User: A leucine at the very end of the target chain sits in this site, next to a helix bearing both oily and acidic side chains. The target is the macro domain of SARS coronavirus replicase polyprotein 1a, and the binder is a 70-residue minibinder.

Target: VNQFTGYLKLTDNVAIKCVDIVKEAQSANPMVIVNAANIHLKHGGGVAGALNKATNGAMQKESDDYIKLNGPLTVGGSCLLSGHNLAKKCLHVVGPNLNAGEDIQLLKAAYENFNSQDILLAPLLSAGIFGAKPLQSLQVCVQTVRTQVYIAVNDKALYEQVVMDYL

Starting binder: MESIEDVEFSDDEERVLKRLFKKFKKRYRRREKYRKELSDEEIRRVFFERLGKRFELRDVKELLEVLKDQ

Predicted structure:
């Protein structure tokens, strides 16, 4: 459980590794994995799509039941559900989607949800298909999250840039 | 083994290290005017010292493997 190796230590509590987050979940056996969710918990693409695919759709079925009972999340909000075969729990966190015109200022609120968990495996919120610059997301993460977070990025050029920025 | 600088790296690992050092040197000199006068050897010493502060020795080899073919 929580067997994280090979990470670049950025601060006392934030570390990063260039690895597919699904593969990392399988090797690290995390207590909590973060999903880059939308307010409807529709896990069609990006990190959400990859995580759901790895659960053979169980994540989506659970999420549909959650939404039916509770309604949609808010941007910047979260819910804690099963991690299925990826983790003990999954914290579904909604970062702003800049490609949908959502306010980048909500990214800090989204990252504040990480503070509810002692140790997390996570993507960069609002990066990728959500349209934020990954380095900006990382900066907000470093400035906001106080609990232990292991960031998985699947982009070697980005990872090299982070390595160079922190040397 | 106490220092990354003392480690025997493969040809592929050395190639990645040289590429990273080249980028580090350019960024390092840009940050402060006085750094433009430092020798490559002086800057290389700083580079390896900083790698060792950020990575355990075994993790440096994993870093180099990930960054192959960049």
């Amino acid at each position: 459980v929580n067997q994280f190796t090979g990470y670049l230590k950025l601060t006392d509590n934030v570390a990063i590794k260039c690895v597919d987050i699904v593969k990392e979940a399988q090797s690290a056996n995390p207590m909590v994995i973060v999903n880059a969710a939308n307010i409807h918990l529709k896990h069609g693409g990006g990190v959400a799509g990859a995580l759901n695919k790895a659960t053979n759709g169980a994540m989506q079925k659970e999420s549909d039941d959650y939404i039916k009972l509770n309604g949609p999340l808010t941007v910047g909000g979260s819910c804690l559900l099963s991690g299925h075969n990826l983790a003990k729990k999954c914290l579904h966190v909604v970062g702003p989607n800049l490609n949908a015109g959502e306010d980048i200022q909500l990214l800090k609120a989204a990252y504040e949800n990480f503070n509810s968990q002692d140790i997390l495996l996570a993507p960069l919120l609002s990066a990728g298909i959500f349209g934020a610059k990954p380095l900006q997301s990382l900066q907000v993460c470093v400035q906001t999250v106080r609990t232990q977070v292991y960031i998985a990025v699947n982009d070697k050029a980005l990872y090299e840039q982070v390595v160079m920025d922190y040397l | 083994m106490e220092s990354i600088e003392d480690v025997e790296f493969s040809d592929d690992e050395e190639r990645v290290l040289k590429r990273l050092f080249k980028k580090f040197k350019k960024r390092y000199r840009r940050r402060e005017k006085y750094r433009k006068e430092l020798s490559d050897e002086e800057i290389r010493r700083v580079f390896f010292e900083r790698l060792g502060k950020r990575f355990e020795l075994r993790d440096v080899k994993e870093l180099l493997e990930v960054l192959k073919d960049q």

How do they meet?

Reply: The structures and outcomes here are a model's predictions, plausible but never measured. The binder's first helix lies against target Glu160 and Met164, and its second covers that terminal Leu167. The following loop touches target Leu8, and the third helix rests on target Tyr159 and Val163.

User: What does E62D do as a first step?

Reply: Predicted binding is essentially unchanged, so the edit is left out. Binder Glu62 only grazes target Gly6 and Lys17, and the shorter aspartate grazes Gly6 alone, so there seems little to lose.

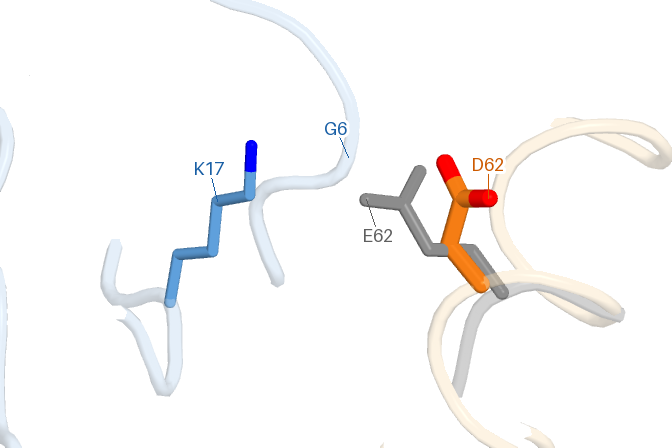
E62D near target Gly6 and Lys17, with the old side chain gray, the new one orange and target residues blue. Throughout, dashed lines are the polar contacts of just the one model drawn; the text goes by what most predictions agree on, which may be fewer bonds.

User: And R50L?

Reply: Predicted affinity stays about level, and the starting design remains. Binder Arg50, in the second helix, rests against target Leu167 and hydrogen-bonds to its backbone. Leucine keeps the packing but has no side-chain donor for the bond.

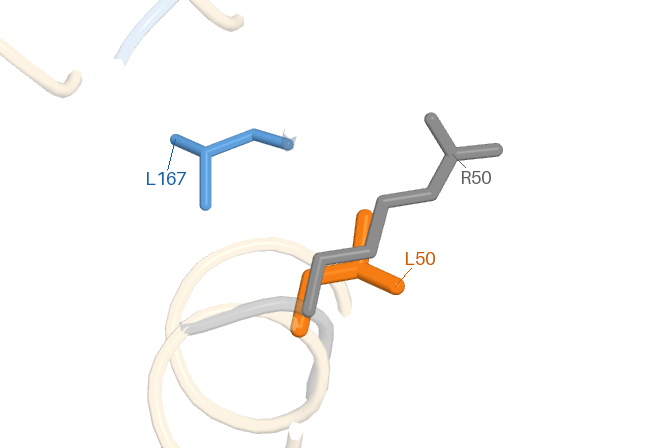
R50L beside target Leu167.

User: What about F55L?

Reply: Predicted binding is slightly improved, making this the best design so far. Phenylalanine and leucine in this binder loop both lean on target Leu8, so the contacts do not explain the gain.

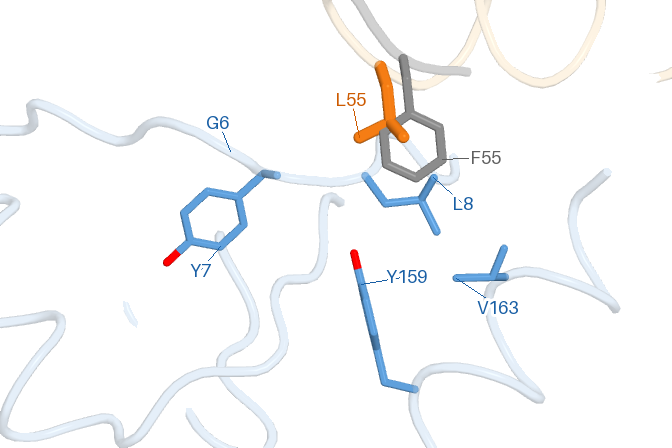
F55L with target Gly6, Tyr7, Leu8, Tyr159 and Val163.

User: How does K23R fare on top of that?

Reply: It leaves predicted binding much the same and is not kept. Like lysine, binder Arg23 forms a salt bridge with target Glu160 and lies against Met164. Its broader charged tip adds a hydrogen bond to target Gln161, without evident benefit.

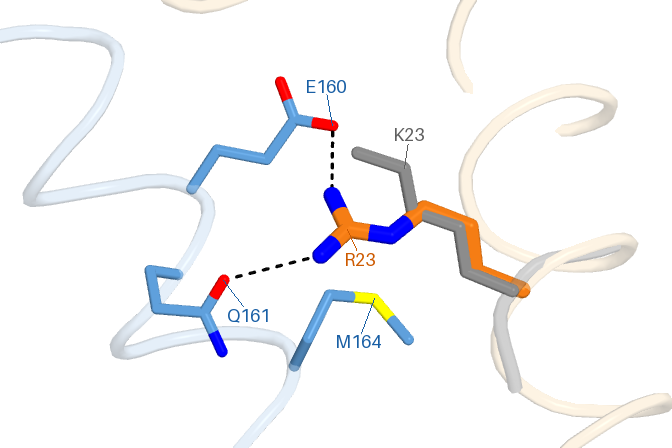
K23R with target Glu160, Gln161 and Met164.

User: And R19H, a helical turn away?

Reply: Predicted affinity is lower, so binder Arg19 stays. Its salt bridge to target Glu160 becomes a hydrogen bond from the shorter, mostly neutral histidine. Losing the charge pairing probably accounts for the drop, even though binder Asp69 gains a salt bridge to target Lys156.

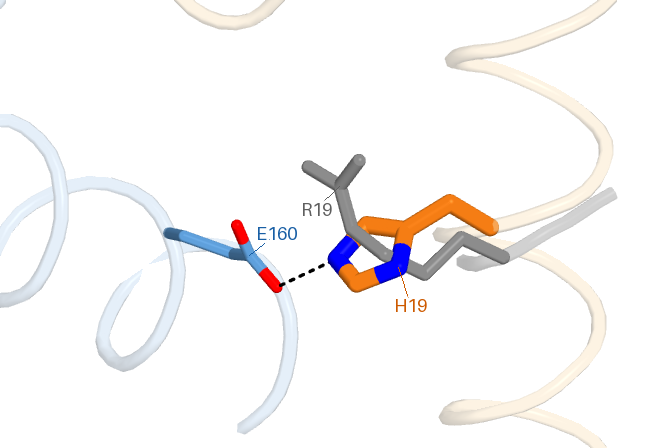
R19H beside target Glu160.

User: What happens with F24V?

Reply: There is no real change in predicted binding, and binder Phe24 is retained. Its ring touches target Leu167, whereas valine touches Met164, so one hydrophobic contact may stand in for the other.

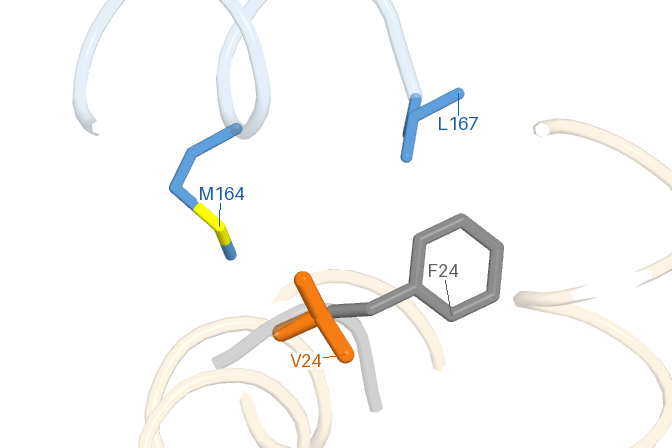
F24V with target Met164 and Leu167.

User: What does R50L do now that the binder has Leu55?

Reply: Predicted binding is greatly reduced, and the edit is dropped. As before, leucine keeps contact with target Leu167 but gives up the backbone hydrogen bond. This time binder Lys23 also leaves target Met164, while binder Asp69 pairs with target Lys156. These shifts do not clearly explain so large a drop, but an edit tolerated in one design can evidently be costly in a close relative.

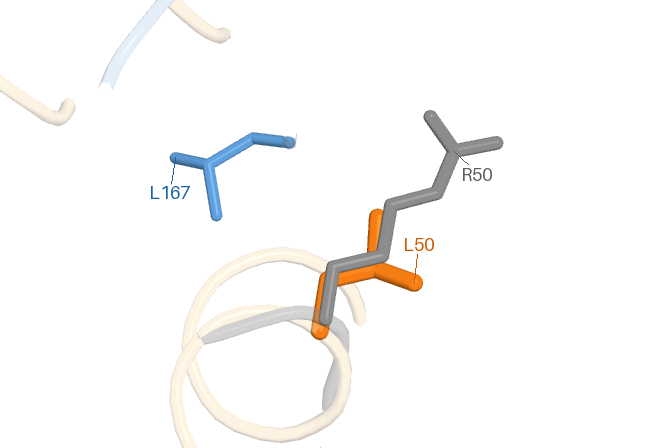
R50L and target Leu167.

User: How about D59S and E62Q together?

Reply: The pair gives slightly lower predicted affinity, so neither is carried forward. In the binder's third helix, Ser59 keeps the aspartate's contact with target Gly6, and both new residues hydrogen-bond to that glycine's backbone. However, the salt bridge that binder Glu62 makes with target Lys17 in the best design so far disappears. That loss may outweigh the new bonds, though the two edits cannot be separated here.

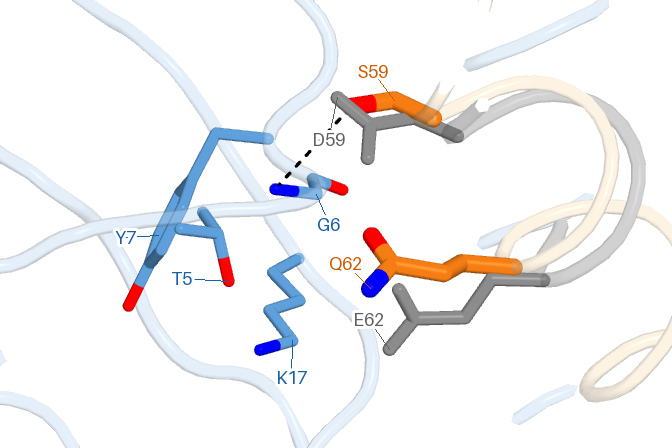
D59S and E62Q with target Thr5, Gly6, Tyr7 and Lys17.

User: What comes of R27I?

Reply: Predicted binding is reduced, and binder Arg27 stays. Arginine reaches from the first helix to hydrogen-bond with the backbone of target Met164, which isoleucine merely brushes. Binder Glu62 also loses its salt bridge to target Lys17. Both losses may contribute, despite new backbone hydrogen bonds elsewhere.

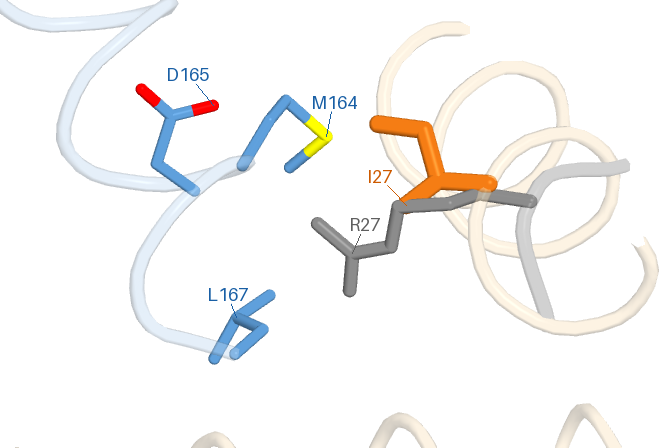
R27I with target Met164, Asp165 and Leu167.

User: And R19N?

Reply: This step lowers predicted affinity and is discarded. Binder Asn19 makes no lasting contact in place of the salt bridge to target Glu160, and binder Leu20 comes away from target Glu160 and Met164. Together with histidine, this suggests that the position needs a long, positive side chain.

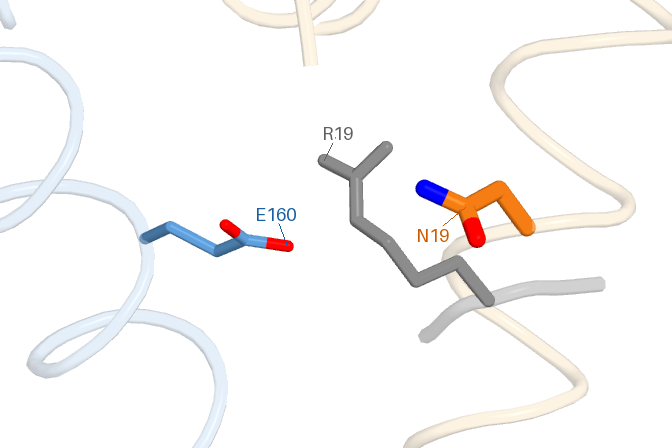
R19N beside target Glu160.

User: What about L55W with D59Q?

Reply: Predicted binding is improved, and both edits enter the best design so far. Where binder Leu55 touches only target Leu8, tryptophan spreads across Leu8, Val163, Tyr166 and Leu167 and hydrogen-bonds to the backbone of Lys9. Its large ring system, which carries an NH donor, seems suited to bridging the target's loop and helix. Binder Gln59 trades contact with target Gly6 for a hydrogen bond to the Tyr7 backbone. Meanwhile, binder Arg50 loses its bond to target Leu167, and binder Arg54 lets go of target Leu8 and Lys9. This step alone cannot divide the credit between the edits.

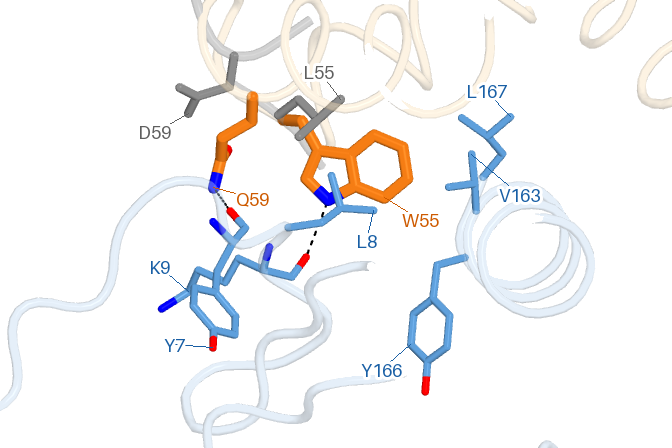
L55W and D59Q, with the old binder laid onto the new pose, among target Tyr7, Leu8, Lys9, Val163, Tyr166 and Leu167.

User: What if K23R and E62D are now combined?

Reply: Predicted affinity is slightly higher, and both are kept. Binder Arg23 again preserves the contacts with target Glu160 and Met164 and adds a hydrogen bond to Gln161. Binder residue 62 goes from skimming target Gly6 and Tyr7 to skimming only Gly6. The extra bond is a plausible cause, but neither edit helps alone in the earlier designs, so the source is uncertain.

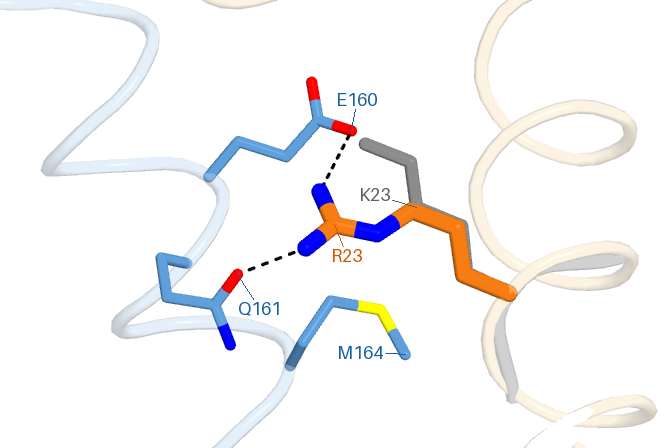
K23R among target Glu160, Gln161 and Met164.

User: What does W55L do from here?

Reply: It sharply reduces predicted binding, so binder Trp55 remains. Leucine holds on to target Leu8 but loses Val163, Tyr166, Leu167 and the bond to the Lys9 backbone. Because binder Gln59 is still present, this step isolates the tryptophan's importance in this design.

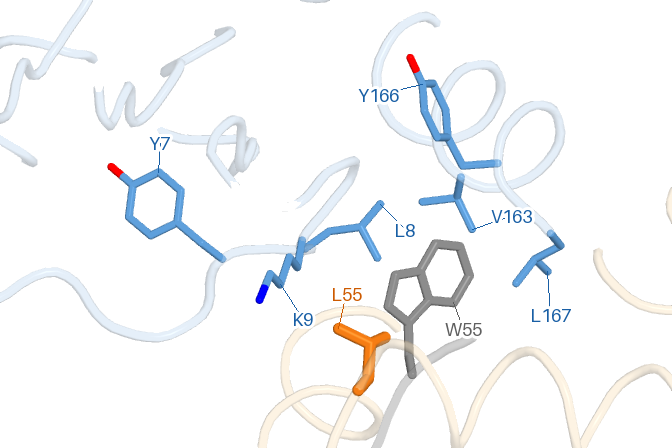
W55L with target Tyr7, Leu8, Lys9, Val163, Tyr166 and Leu167.

User: And the charge reversal R15E?

Reply: Predicted binding holds about steady, and the edit is not adopted. Neither side chain at this position in the binder's first helix makes lasting contact with the target, which probably explains the tolerance.

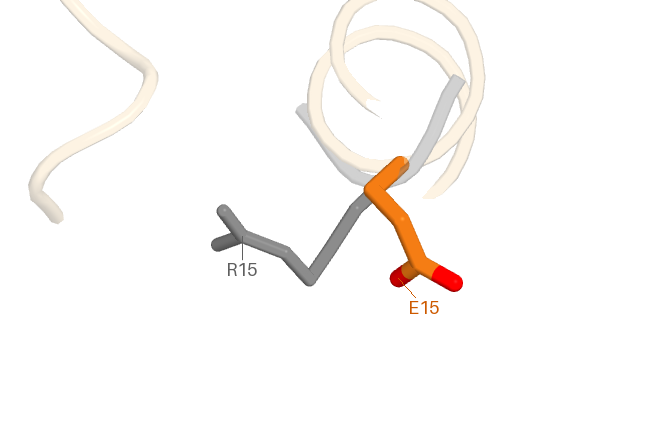
R15E, with no target residue near enough to draw.

User: How does W55F fare?

Reply: Predicted affinity is far lower, and binder Trp55 stays. Phenylalanine, like leucine, reaches only target Leu8, and its ring has no donor for the Lys9 backbone. Aromatic character alone therefore seems insufficient. Tryptophan's size, its hydrogen bond or both probably matter.

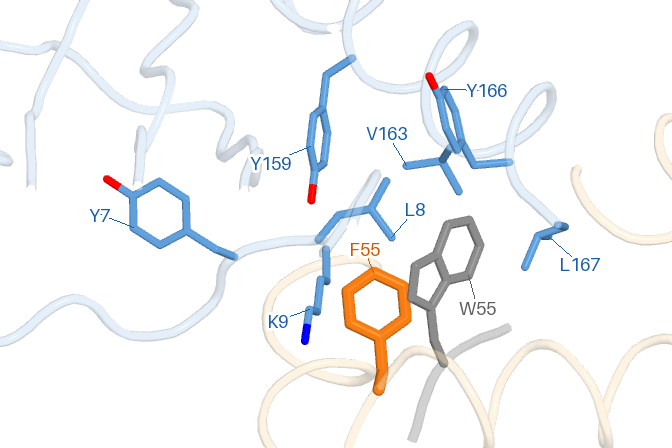
W55F with target Tyr7, Leu8, Lys9, Tyr159, Val163, Tyr166 and Leu167.

User: Which design is best overall?

Reply: The one carrying K23R, F55W, D59Q and E62D, whose predicted binding is greatly improved over the start and whose interface is modelled with confidence.

Final binder: MESIEDVEFSDDEERVLKRLFKRFKKRYRRREKYRKELSDEEIRRVFFERLGKRWELRQVKDLLEVLKDQ

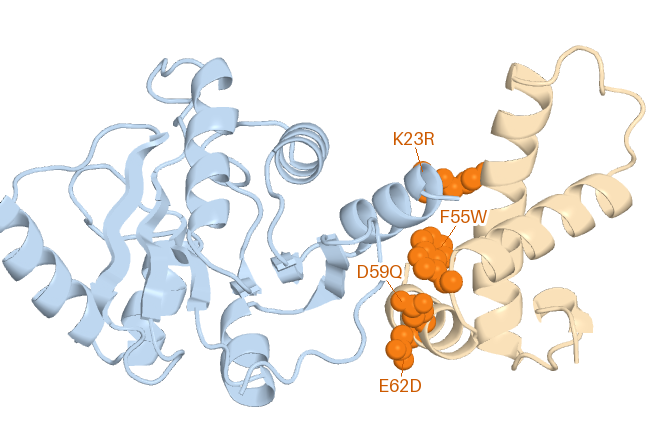
The final complex, with the target pale blue, the binder pale orange and side chains that differ from the start as orange spheres.

User: So what does this target want from a binder?

Reply: The predictions favor tryptophan at binder position 55, joining target Leu8 to Val163, Tyr166 and Leu167 while bonding to the Lys9 backbone. They also favor long, positive side chains on the binder's first helix, with Arg19 and Arg23 facing target Glu160 and Arg27 reaching the backbone near the target's end. Lysine serves about as well at 23.

Binder Leu20, Phe47, Leu51, Leu63, Val66 and Leu67 supply hydrophobic packing, and Arg54 bonds to the target backbone, though no edit tests them. Binder positions 15, 24 and 62 tolerate the single edits tried.

The predictions argue against leucine or phenylalanine at 55, shorter neutral residues at 19 and isoleucine at 27. Leucine at 50 is a risk, since its effect depends on the rest of the design.